Client: The target is methionine–tRNA ligase from a candidate division WWE3 bacterium, possibly just one domain: MTPITKQKPEIDFEDFSKVEIRVGEIIECDYLEGSEKILKLKVDFGDLGLRQILSGIAKHYSPQELLKKKTLFVLNIKPRKILGYESQGMLFAADNQEGRPVFVVPEQNLHNGAEMI

The starting design is a 93-residue minibinder: MSSLSLREYYEGLRRLRRAAEEGDVDASFDLLYEIYVGLKETYPEFAKAVGKFNDVLADHGLLWIRNEEEKRKFLSLLDEFIDEFKKFVERNQ

Predicted complex (target, then binder):
């Protein structure tokens, strides 16, 4: 039985405007200690500074593939601790039909920290 | 030696499971981290099992829980992990 896609309830624009999504540049990437599937990223958000972000995409991406990649992140999600490391944001991605996470990237170069709507 | 026993860590995982079902799943990651830290010091092979559980969560896209369907899947995977942990404890007694 295929999973049923469930549409989320409507929200007001004010609720949407609370979500902070920005361009970040991955300047360091390593496997998270104790894990084979989680990457530890150091992400440069320009004037907002550097953040450590954990992402469970190592099954599909090596650390070297991600260096210097500019992609989208959610910044104001509550921090999460995984295996003793803190994640200060969340990588913004969508799984394709094969289950591979596909990044959402700027169509043209944007500065680090550029905010989505 | 005053560290927690494997049986005590197993009971901690059971309390974590009940708390996750009854409340906010986000707090369960904090509790799991505390268990991991304690295990890492005394029972490193069991701490490795926690790392593998986090890998299972990553494979299912469940490092953040977004809705009730994902919560049910998280709880199901947690139950499997706890059952395996119990078997490890029993084999090491």
């Amino acid at each position: 039985m295929t999973p049923i896609t469930k549409q989320k309830p409507e929200i007001d624009f004010e609720d949407f405007s609370k979500v902070e999504i920005r361009v970040g540049e991955i300047i360091e990437c390593d496997y998270l200690e104790g894990s084979e599937k989680i990457l530890k990223l150091k992400v440069d958000f320009g004037d907002l500074g550097l953040r450590q972000i954990l992402s469970g995409i190592a099954k599909h991406y090596s650390p070297q593939e991600l260096l210097k990649k500019k992609t989208l992140f959610v910044l104001n999600i509550k921090p999460r601790k995984i295996l003793g490391y803190e994640s200060q944001g969340m990588l913004f991605a969508a799984d394709n039909q094969e289950g591979r996470p596909v990044f959402v990237v700027p169509e043209q170069n944007l500065h680090n920290g550029a905010e989505m709507i | 030696m005053s560290s927690l026993s494997l049986r005590e860590y197993y009971e901690g995982l059971r309390r974590l499971r009940r708390a996750a079902e009854e409340g906010d799943v986000d707090a369960s990651f904090d509790l799991l981290y505390e268990i991991y830290v304690g295990l890492k010091e005394t029972y490193p092979e069991f701490a490795k099992a926690v790392g593998k559980f986090n890998d299972v969560l990553a494979d299912h896209g469940l490092l953040w829980i977004r809705n009730e369907e994902e919560k049910r899947k998280f709880l199901s995977l947690l139950d499997e992990f706890i059952d395996e942990f119990k078997k490890f404890v029993e084999r090491n007694q």

How does it sit?

Consultant: Nothing here comes from a lab; the structures and outcomes are all computed predictions. The binder's second helix lies along target residues 80 to 84. Its Asp26 forms a salt bridge with the target's Arg80, while Phe29 rests against Arg80, Tyr33 against Lys81 and Gly84, and Tyr36 against Leu83.

On the third helix, Asn54 meets the target's Ile82 and Leu83, and Ala58 its Gly56. Asp55 hydrogen-bonds to the target loop from Ser35 to Lys37, and Asp59 pairs with Lys37. In the binder's next loop, Leu63 touches the target's Ile38 and Ile82 and makes a backbone hydrogen bond to Arg80, while Trp64 covers Ile77, Arg80, Ser87 and Met90.

Client: Taking each round against the running best, describe the change in predicted affinity with leucine in place of the binder's Asp79.

Consultant: Predicted affinity rises, and this becomes the running best. Neither residue makes steady contact with the target from this spot on the fourth helix, so the interface offers no explanation. Leucine favors helices more than aspartate does and may steady the fold.

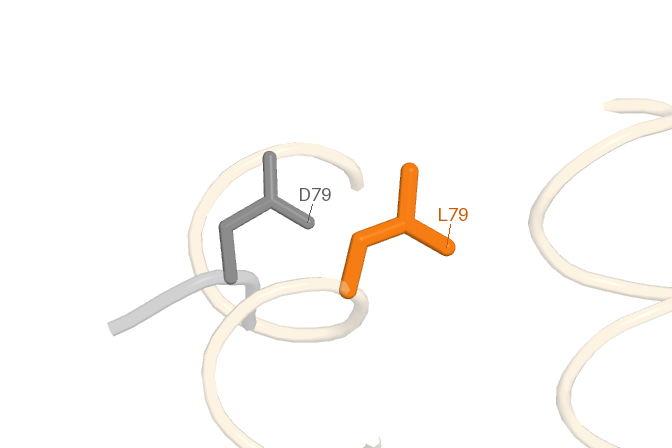
Leucine in place of Asp79, with the old side chain gray and the new one orange; target residues, blue in these close-ups, are too distant to appear here. These views use one predicted model apiece and draw its polar contacts as dashes; the text counts only contacts that most of the models share.

Client: In which direction do leucine in place of Phe29, histidine in place of Asn54 and glutamate in place of Ala58 push predicted binding?

Consultant: Downward, so they are dropped. Leu29 still meets the target's Arg80 and Glu58 leans on its Gly56, but His54 keeps only Leu83, losing Ile82. The binder's Asp26 also loses its salt bridge. Either loss might matter, and no single mutation can be blamed.

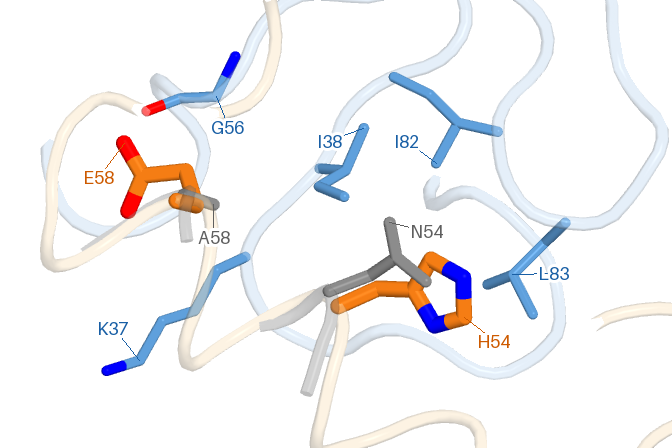
Histidine in place of Asn54 and glutamate in place of Ala58, with target Lys37, Ile38, Gly56, Ile82 and Leu83.

Client: If we introduce alanine in place of Lys73, should we expect the binder to improve?

Consultant: No, expect no meaningful change. This fourth-helix position has no lasting contact with the target before or after, and the running best keeps its lysine.

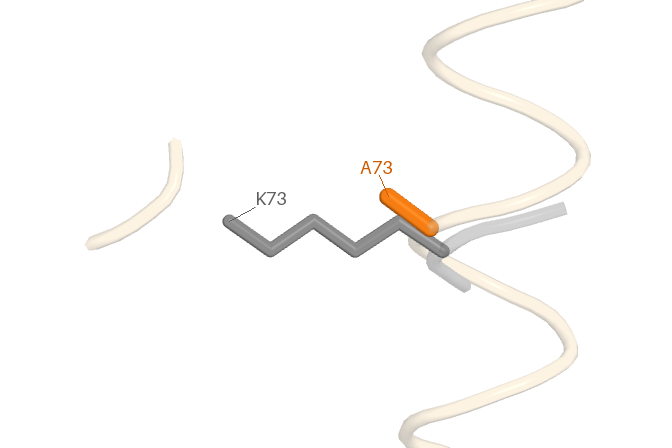
Alanine in place of Lys73, with no target residue near enough to draw.

Client: Is glutamate in place of Asp59 expected to increase affinity?

Consultant: No; affinity is expected to stay about level, so aspartate remains. Glutamate preserves the salt bridge to the target's Lys37, whose flexible side chain can probably accommodate either acid. The binder's Ala58 settles closer to Lys37 and Gly56, without evident benefit.

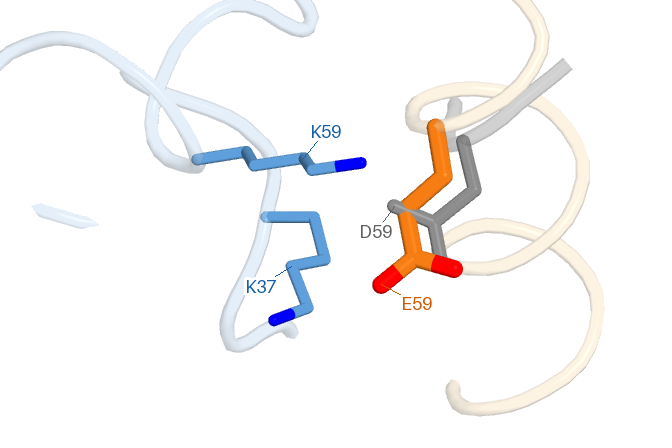
Glutamate in place of Asp59, with target Lys37 and Lys59.

Client: What happens to predicted affinity with tyrosine in place of Phe29, phenylalanine in place of Tyr36 and isoleucine in place of Val37?

Consultant: It holds steady, and the running best stands. These conservative swaps preserve their contacts: the rings still meet the target's Arg80 and Leu83, and residue 37 still just brushes Gly84. The binder's Asp26 loses its bridge to Arg80 while its Asp30 gains one to Lys78, perhaps an even trade.

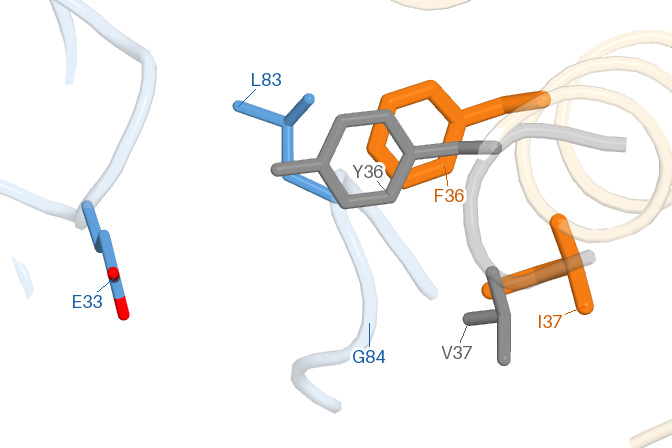
Phenylalanine in place of Tyr36 and isoleucine in place of Val37, with target Glu33, Leu83 and Gly84.

Client: Which way does alanine in place of Leu63 move predicted binding?

Consultant: Sharply downward, so leucine stays. It lies against the target's Ile38 and Ile82, with its backbone bonded to Arg80. Alanine loses all of that and merely grazes Arg80. A methyl group seems too small to reach the two isoleucines and hold this loop in position.

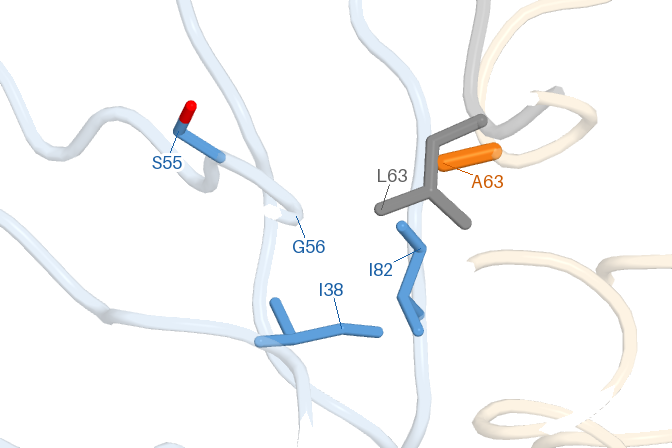
Alanine in place of Leu63, with target Ile38, Ser55, Gly56 and Ile82.

Client: Should we expect improvement from phenylalanine in place of Val50, arginine in place of Asp55 and glutamate in place of Asp59?

Consultant: No, expect a steep decline; the set is discarded. Arg55 loses aspartate's hydrogen bonds to the target's Ser35 and the backbone of Glu36 and Lys37. Glu59 makes no salt bridge, Phe50 loses valine's faint touch on Leu83, and the binder's Leu63 loses its backbone bond. A new bridge from binder Arg66 to target Asp95 does not compensate. Glu59 was tolerated alone, so suspicion falls on the other two, particularly a positive arginine beside Lys37.

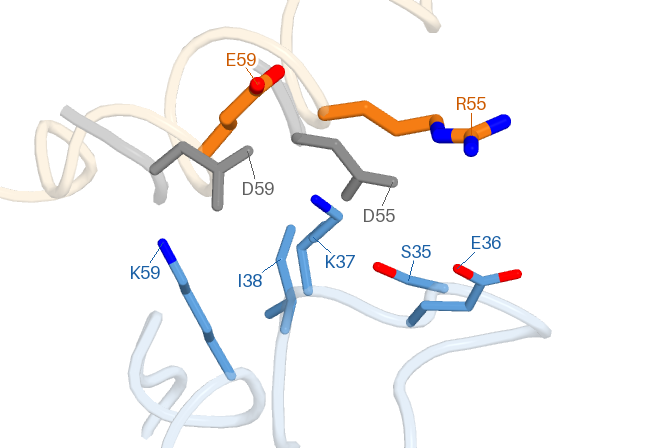
Arginine in place of Asp55 and glutamate in place of Asp59, with target Ser35, Glu36, Lys37, Ile38 and Lys59.

Client: Is lysine in place of Leu63 expected to strengthen binding?

Consultant: No; a large decrease is expected, and leucine is retained. The variant cannot be placed reliably on the target, so its contacts are unknown. Presumably a charge is unwelcome between the target's Ile38 and Ile82. Together with alanine, this suggests the site needs both bulk and hydrophobic character.

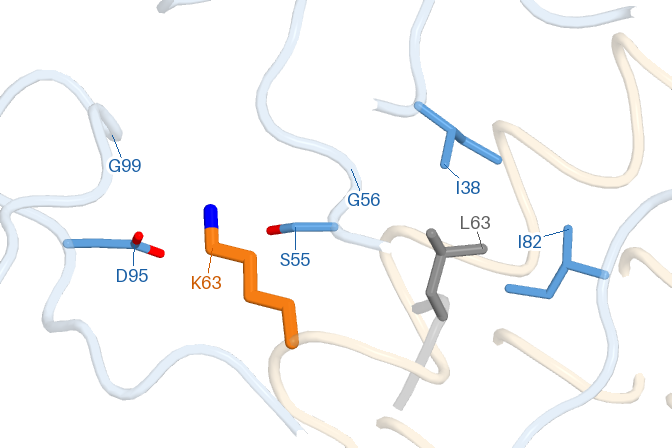
Lysine in place of Leu63, laid onto the earlier design's pose, with target Ile38, Ser55, Gly56 and Ile82.

Client: Describe the predicted effect of isoleucine in place of Phe29, phenylalanine in place of Tyr33 and methionine in place of Tyr36.

Consultant: Predicted affinity falls a long way, and none is kept. Residue 29 shifts from the target's Arg80 to Lys81, residue 33 trades Ile82 for Tyr85, and Met36 stays on Leu83. The binder's Asp30 even gains a bridge to Lys81. The second helix may sit differently, but these contacts do not explain so large a fall.

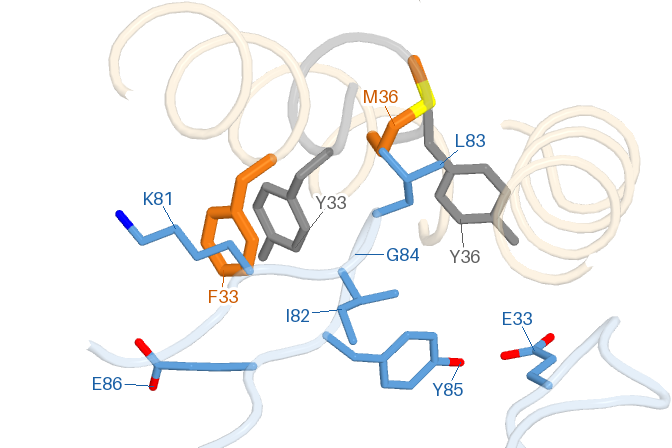
Phenylalanine in place of Tyr33 and methionine in place of Tyr36, with target Glu33 and Lys81 through Glu86.

Client: Where do leucine in place of Tyr33, arginine in place of Tyr36 and serine in place of Ala58 take predicted binding?

Consultant: Far downward, leaving the running best unchanged. No dependable binding arrangement emerges. The two tyrosines covered target residues 81 to 84, and putting a charge against the hydrophobic Leu83 could be costly, though this round cannot separate the three mutations.

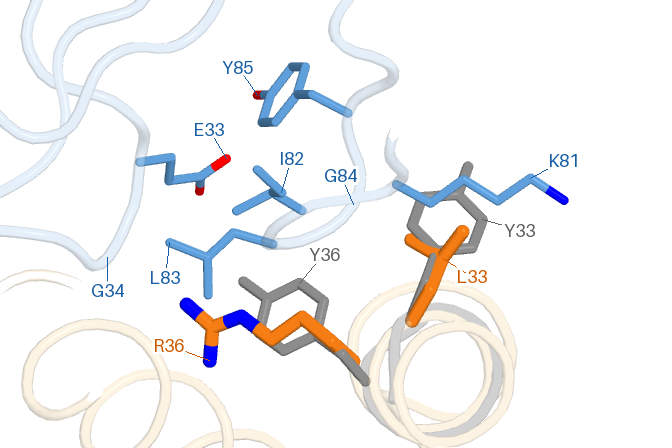
Leucine in place of Tyr33 and arginine in place of Tyr36, with target Glu33, Gly34 and Lys81 through Tyr85.

Client: If we introduce valine in place of Asp59, should the binder improve?

Consultant: No, expect a severe decline, so it is set aside. The binder's placement becomes uncertain. Valine cannot form the salt bridge that either acid offers the target's Lys37, and its branched shape may also suit the third helix poorly.

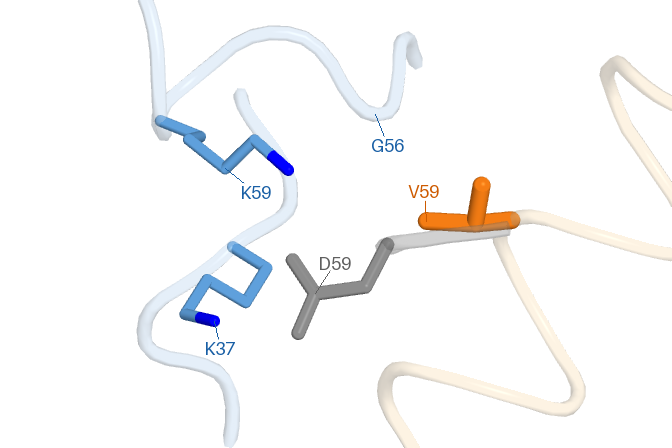
Valine in place of Asp59, laid onto the earlier design's pose, with target Lys37, Gly56 and Lys59.

Client: Is glutamate in place of Trp64 expected to raise affinity?

Consultant: No; a decrease is expected, and tryptophan stays. Its ring spreads across the target's Ile77, Arg80 and Met90. Glutamate gains a salt bridge to Arg80 and still meets Met90, but loses Ile77. The charge pair apparently cannot replace broad nonpolar coverage.

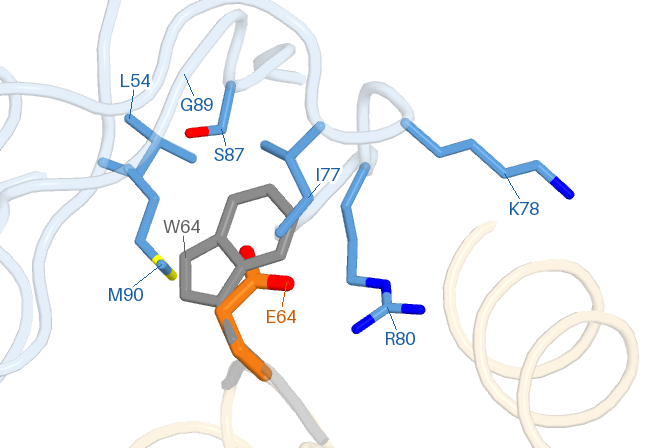
Glutamate in place of Trp64, with target Ile77, Arg80, Ser87 and Met90.

Client: How does predicted affinity respond to phenylalanine in place of Trp64?

Consultant: It holds about steady. Phenylalanine reaches the same three target residues, Ile77, Arg80 and Met90, so one aromatic ring appears sufficient. With nothing gained, the running best keeps tryptophan.

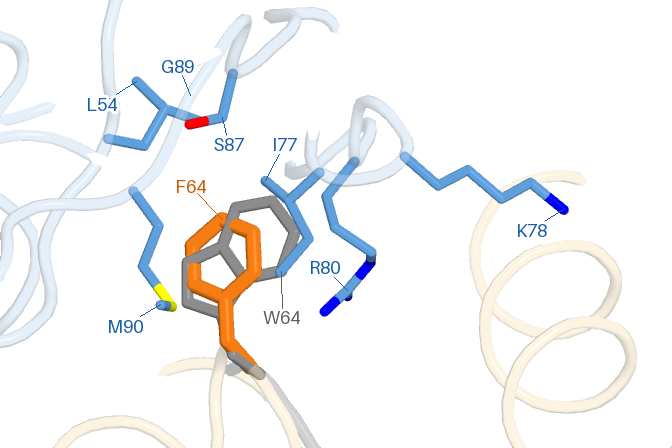
Phenylalanine in place of Trp64, with target Ile77, Arg80, Ser87 and Met90.

Client: In which direction does lysine in place of Trp64 push predicted binding?

Consultant: Steeply downward, and it is not adopted. Lysine only skims the target's Ile77, Arg80, Ser87 and Gly89, and loses Met90. Like glutamate it lacks a ring, but it also brings positive charge near Arg80, which may be why it fares worse.

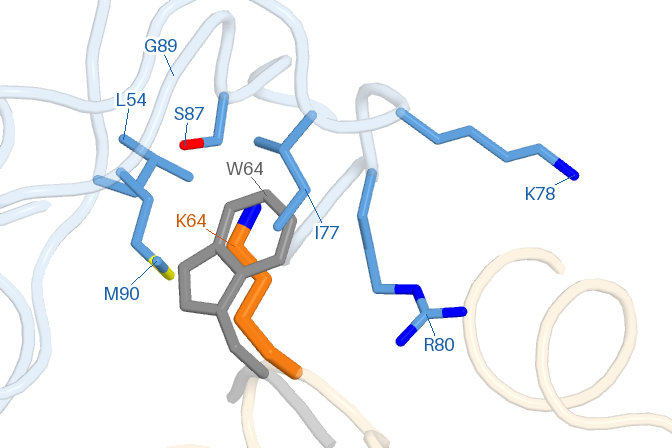
Lysine in place of Trp64, with target Ile77, Arg80, Ser87, Gly89 and Met90.

Client: Would we expect a better binder with lysine in place of Asp59?

Consultant: No, expect a decline; aspartate remains. The bridge to the target's Lys37 disappears, and the new lysine finds no stable partner. Still, it costs less than valine, so charge is probably only part of the story. Lysine may fit the helix better and be able to swing into water.

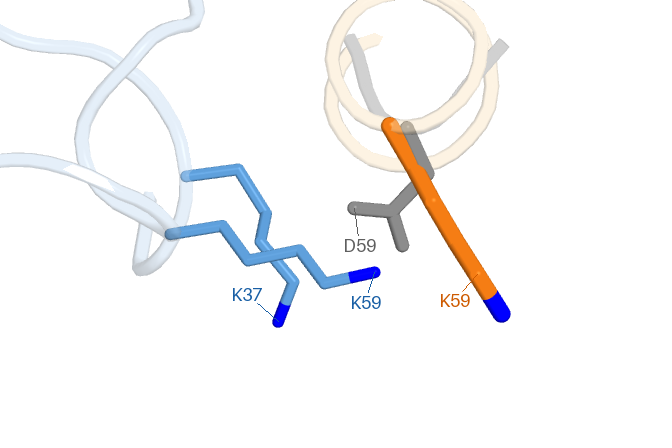
Lysine in place of the binder's Asp59, with target Lys37 and Lys59.

Client: Are methionine in place of Asn54, lysine in place of Arg72 and lysine in place of Arg91 expected to increase affinity?

Consultant: Yes, a large increase is expected, and all three join the running best. Met54 meets the target's Ile82 and Leu83 as asparagine did, but offers them a flexible nonpolar chain instead of a polar amide. The binder's Ala58 also closes on Gly56. Positions 72 and 91, on the fourth helix, have no steady target contact either way. Methionine is thus the likeliest contributor, although it is never tried alone.

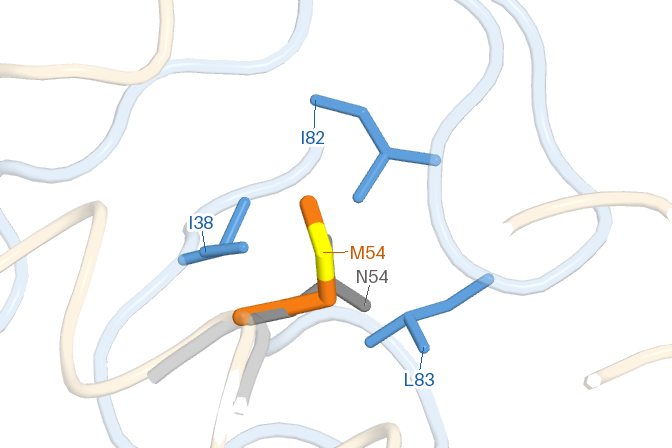
Methionine in place of Asn54, with target Ile38, Ile82 and Leu83.

Client: Describe the change in predicted affinity with serine in place of Tyr33.

Consultant: Predicted affinity rises, and serine is carried forward. Tyrosine lay against the target's Lys81, Ile82 and Gly84. Serine gives up Ile82, keeps Lys81 and hydrogen-bonds to the backbone of Gly84. Glycine leaves its backbone accessible, so a short polar side chain may suit this spot better than a bulky ring.

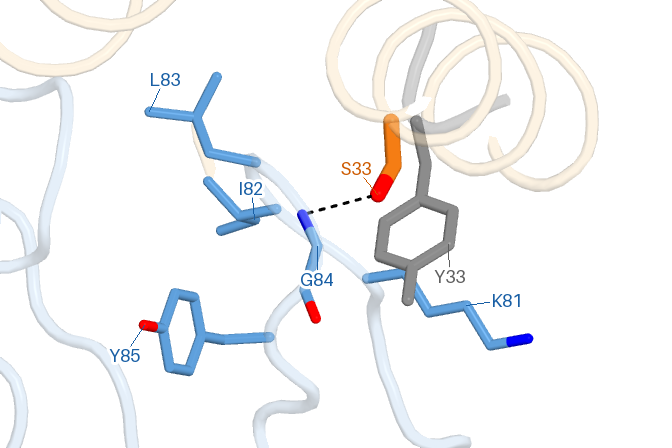
Serine in place of Tyr33, with target Lys81 through Tyr85.

Client: Which way does predicted binding go with proline in place of Asp26, tyrosine in place of Phe29 and isoleucine in place of Leu63?

Consultant: Strongly downward, so the running best stands. No trustworthy pose results, and all three original residues engaged the target's Arg80. Proline removes the acid and may distort the second helix, while isoleucine may fit differently between the target's Ile38 and Ile82. Tyr29 appeared earlier in a harmless combination, making it less suspect.

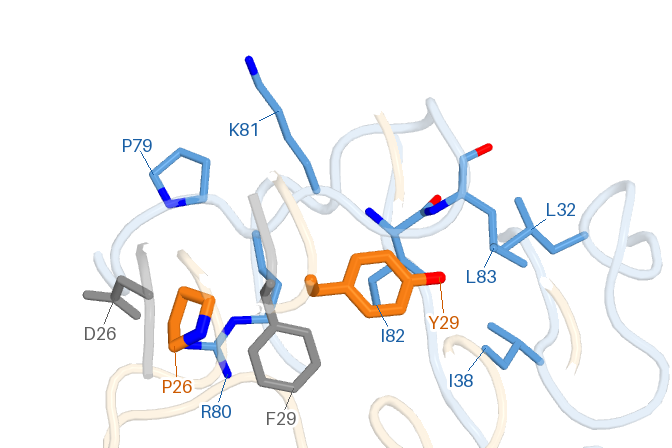
Tyrosine in place of Phe29 and proline in place of Asp26, laid onto the earlier design's pose, with target Leu32, Ile38 and Pro79 through Leu83.

Client: If we introduce arginine in place of Ser33, isoleucine in place of Val50 and serine in place of Asp59, should we expect improvement?

Consultant: No, expect a large decline; these are left out. Arg33 loses the hydrogen bond to the target's Gly84 and sits near the like-charged Lys81. Ser59 cannot form the salt bridge to Lys37, while Ile50, like valine, hardly reaches Leu83. Binder Lys40 gains a bridge to target Glu33, evidently not enough. The changes at 33 and 59 are both plausible causes.

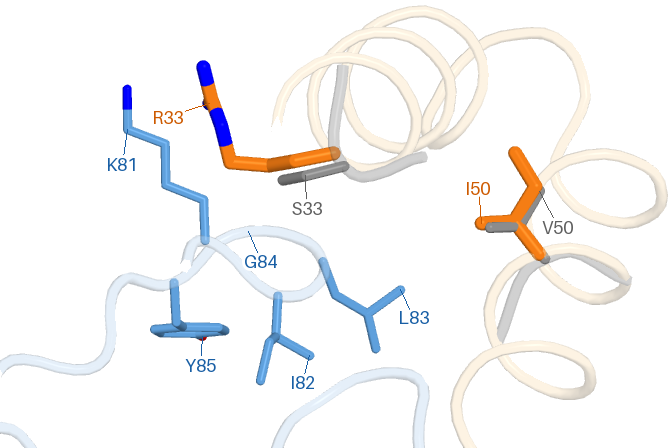
Arginine in place of Ser33 and isoleucine in place of Val50, with target Lys81 through Tyr85.

Client: Which design comes out best overall?

Consultant: The one carrying Ser33, Met54, Lys72, Leu79 and Lys91. It is predicted to bind far better than the start, with a confidently modelled interface: MSSLSLREYYEGLRRLRRAAEEGDVDASFDLLSEIYVGLKETYPEFAKAVGKFMDVLADHGLLWIRNEEEKKKFLSLLLEFIDEFKKFVEKNQ

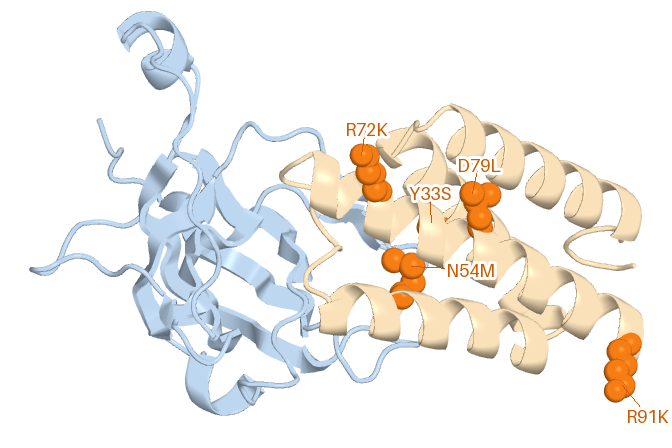
The whole final complex, with the target pale blue, the binder pale orange and side chains that differ from the start as orange spheres.

Client: So what does this target want from a binder?

Consultant: The predictions favor nonpolar side chains on its hydrophobic patches: leucine at binder position 63 against Ile38 and Ile82, tryptophan or phenylalanine at 64 over Ile77, Arg80 and Met90, and probably methionine at 54 against Ile82 and Leu83. Aromatic rings at 29 and 36 also appear suitable, though that evidence comes only from combined mutations.

Around these, they favor polar partners: either acid at 59 for the target's Lys37, serine at 33 for the Gly84 backbone, and probably aspartate at 55 for the Ser35 loop. The bridge from binder Asp26 to Arg80 looks more negotiable.

They argue against alanine or lysine at 63, a charge at 64, and losing the acid at 59. More broadly, avoid positive side chains facing the target's Lys37, Arg80 or Lys81, and do not count on a new salt bridge to make up for lost hydrophobic contact.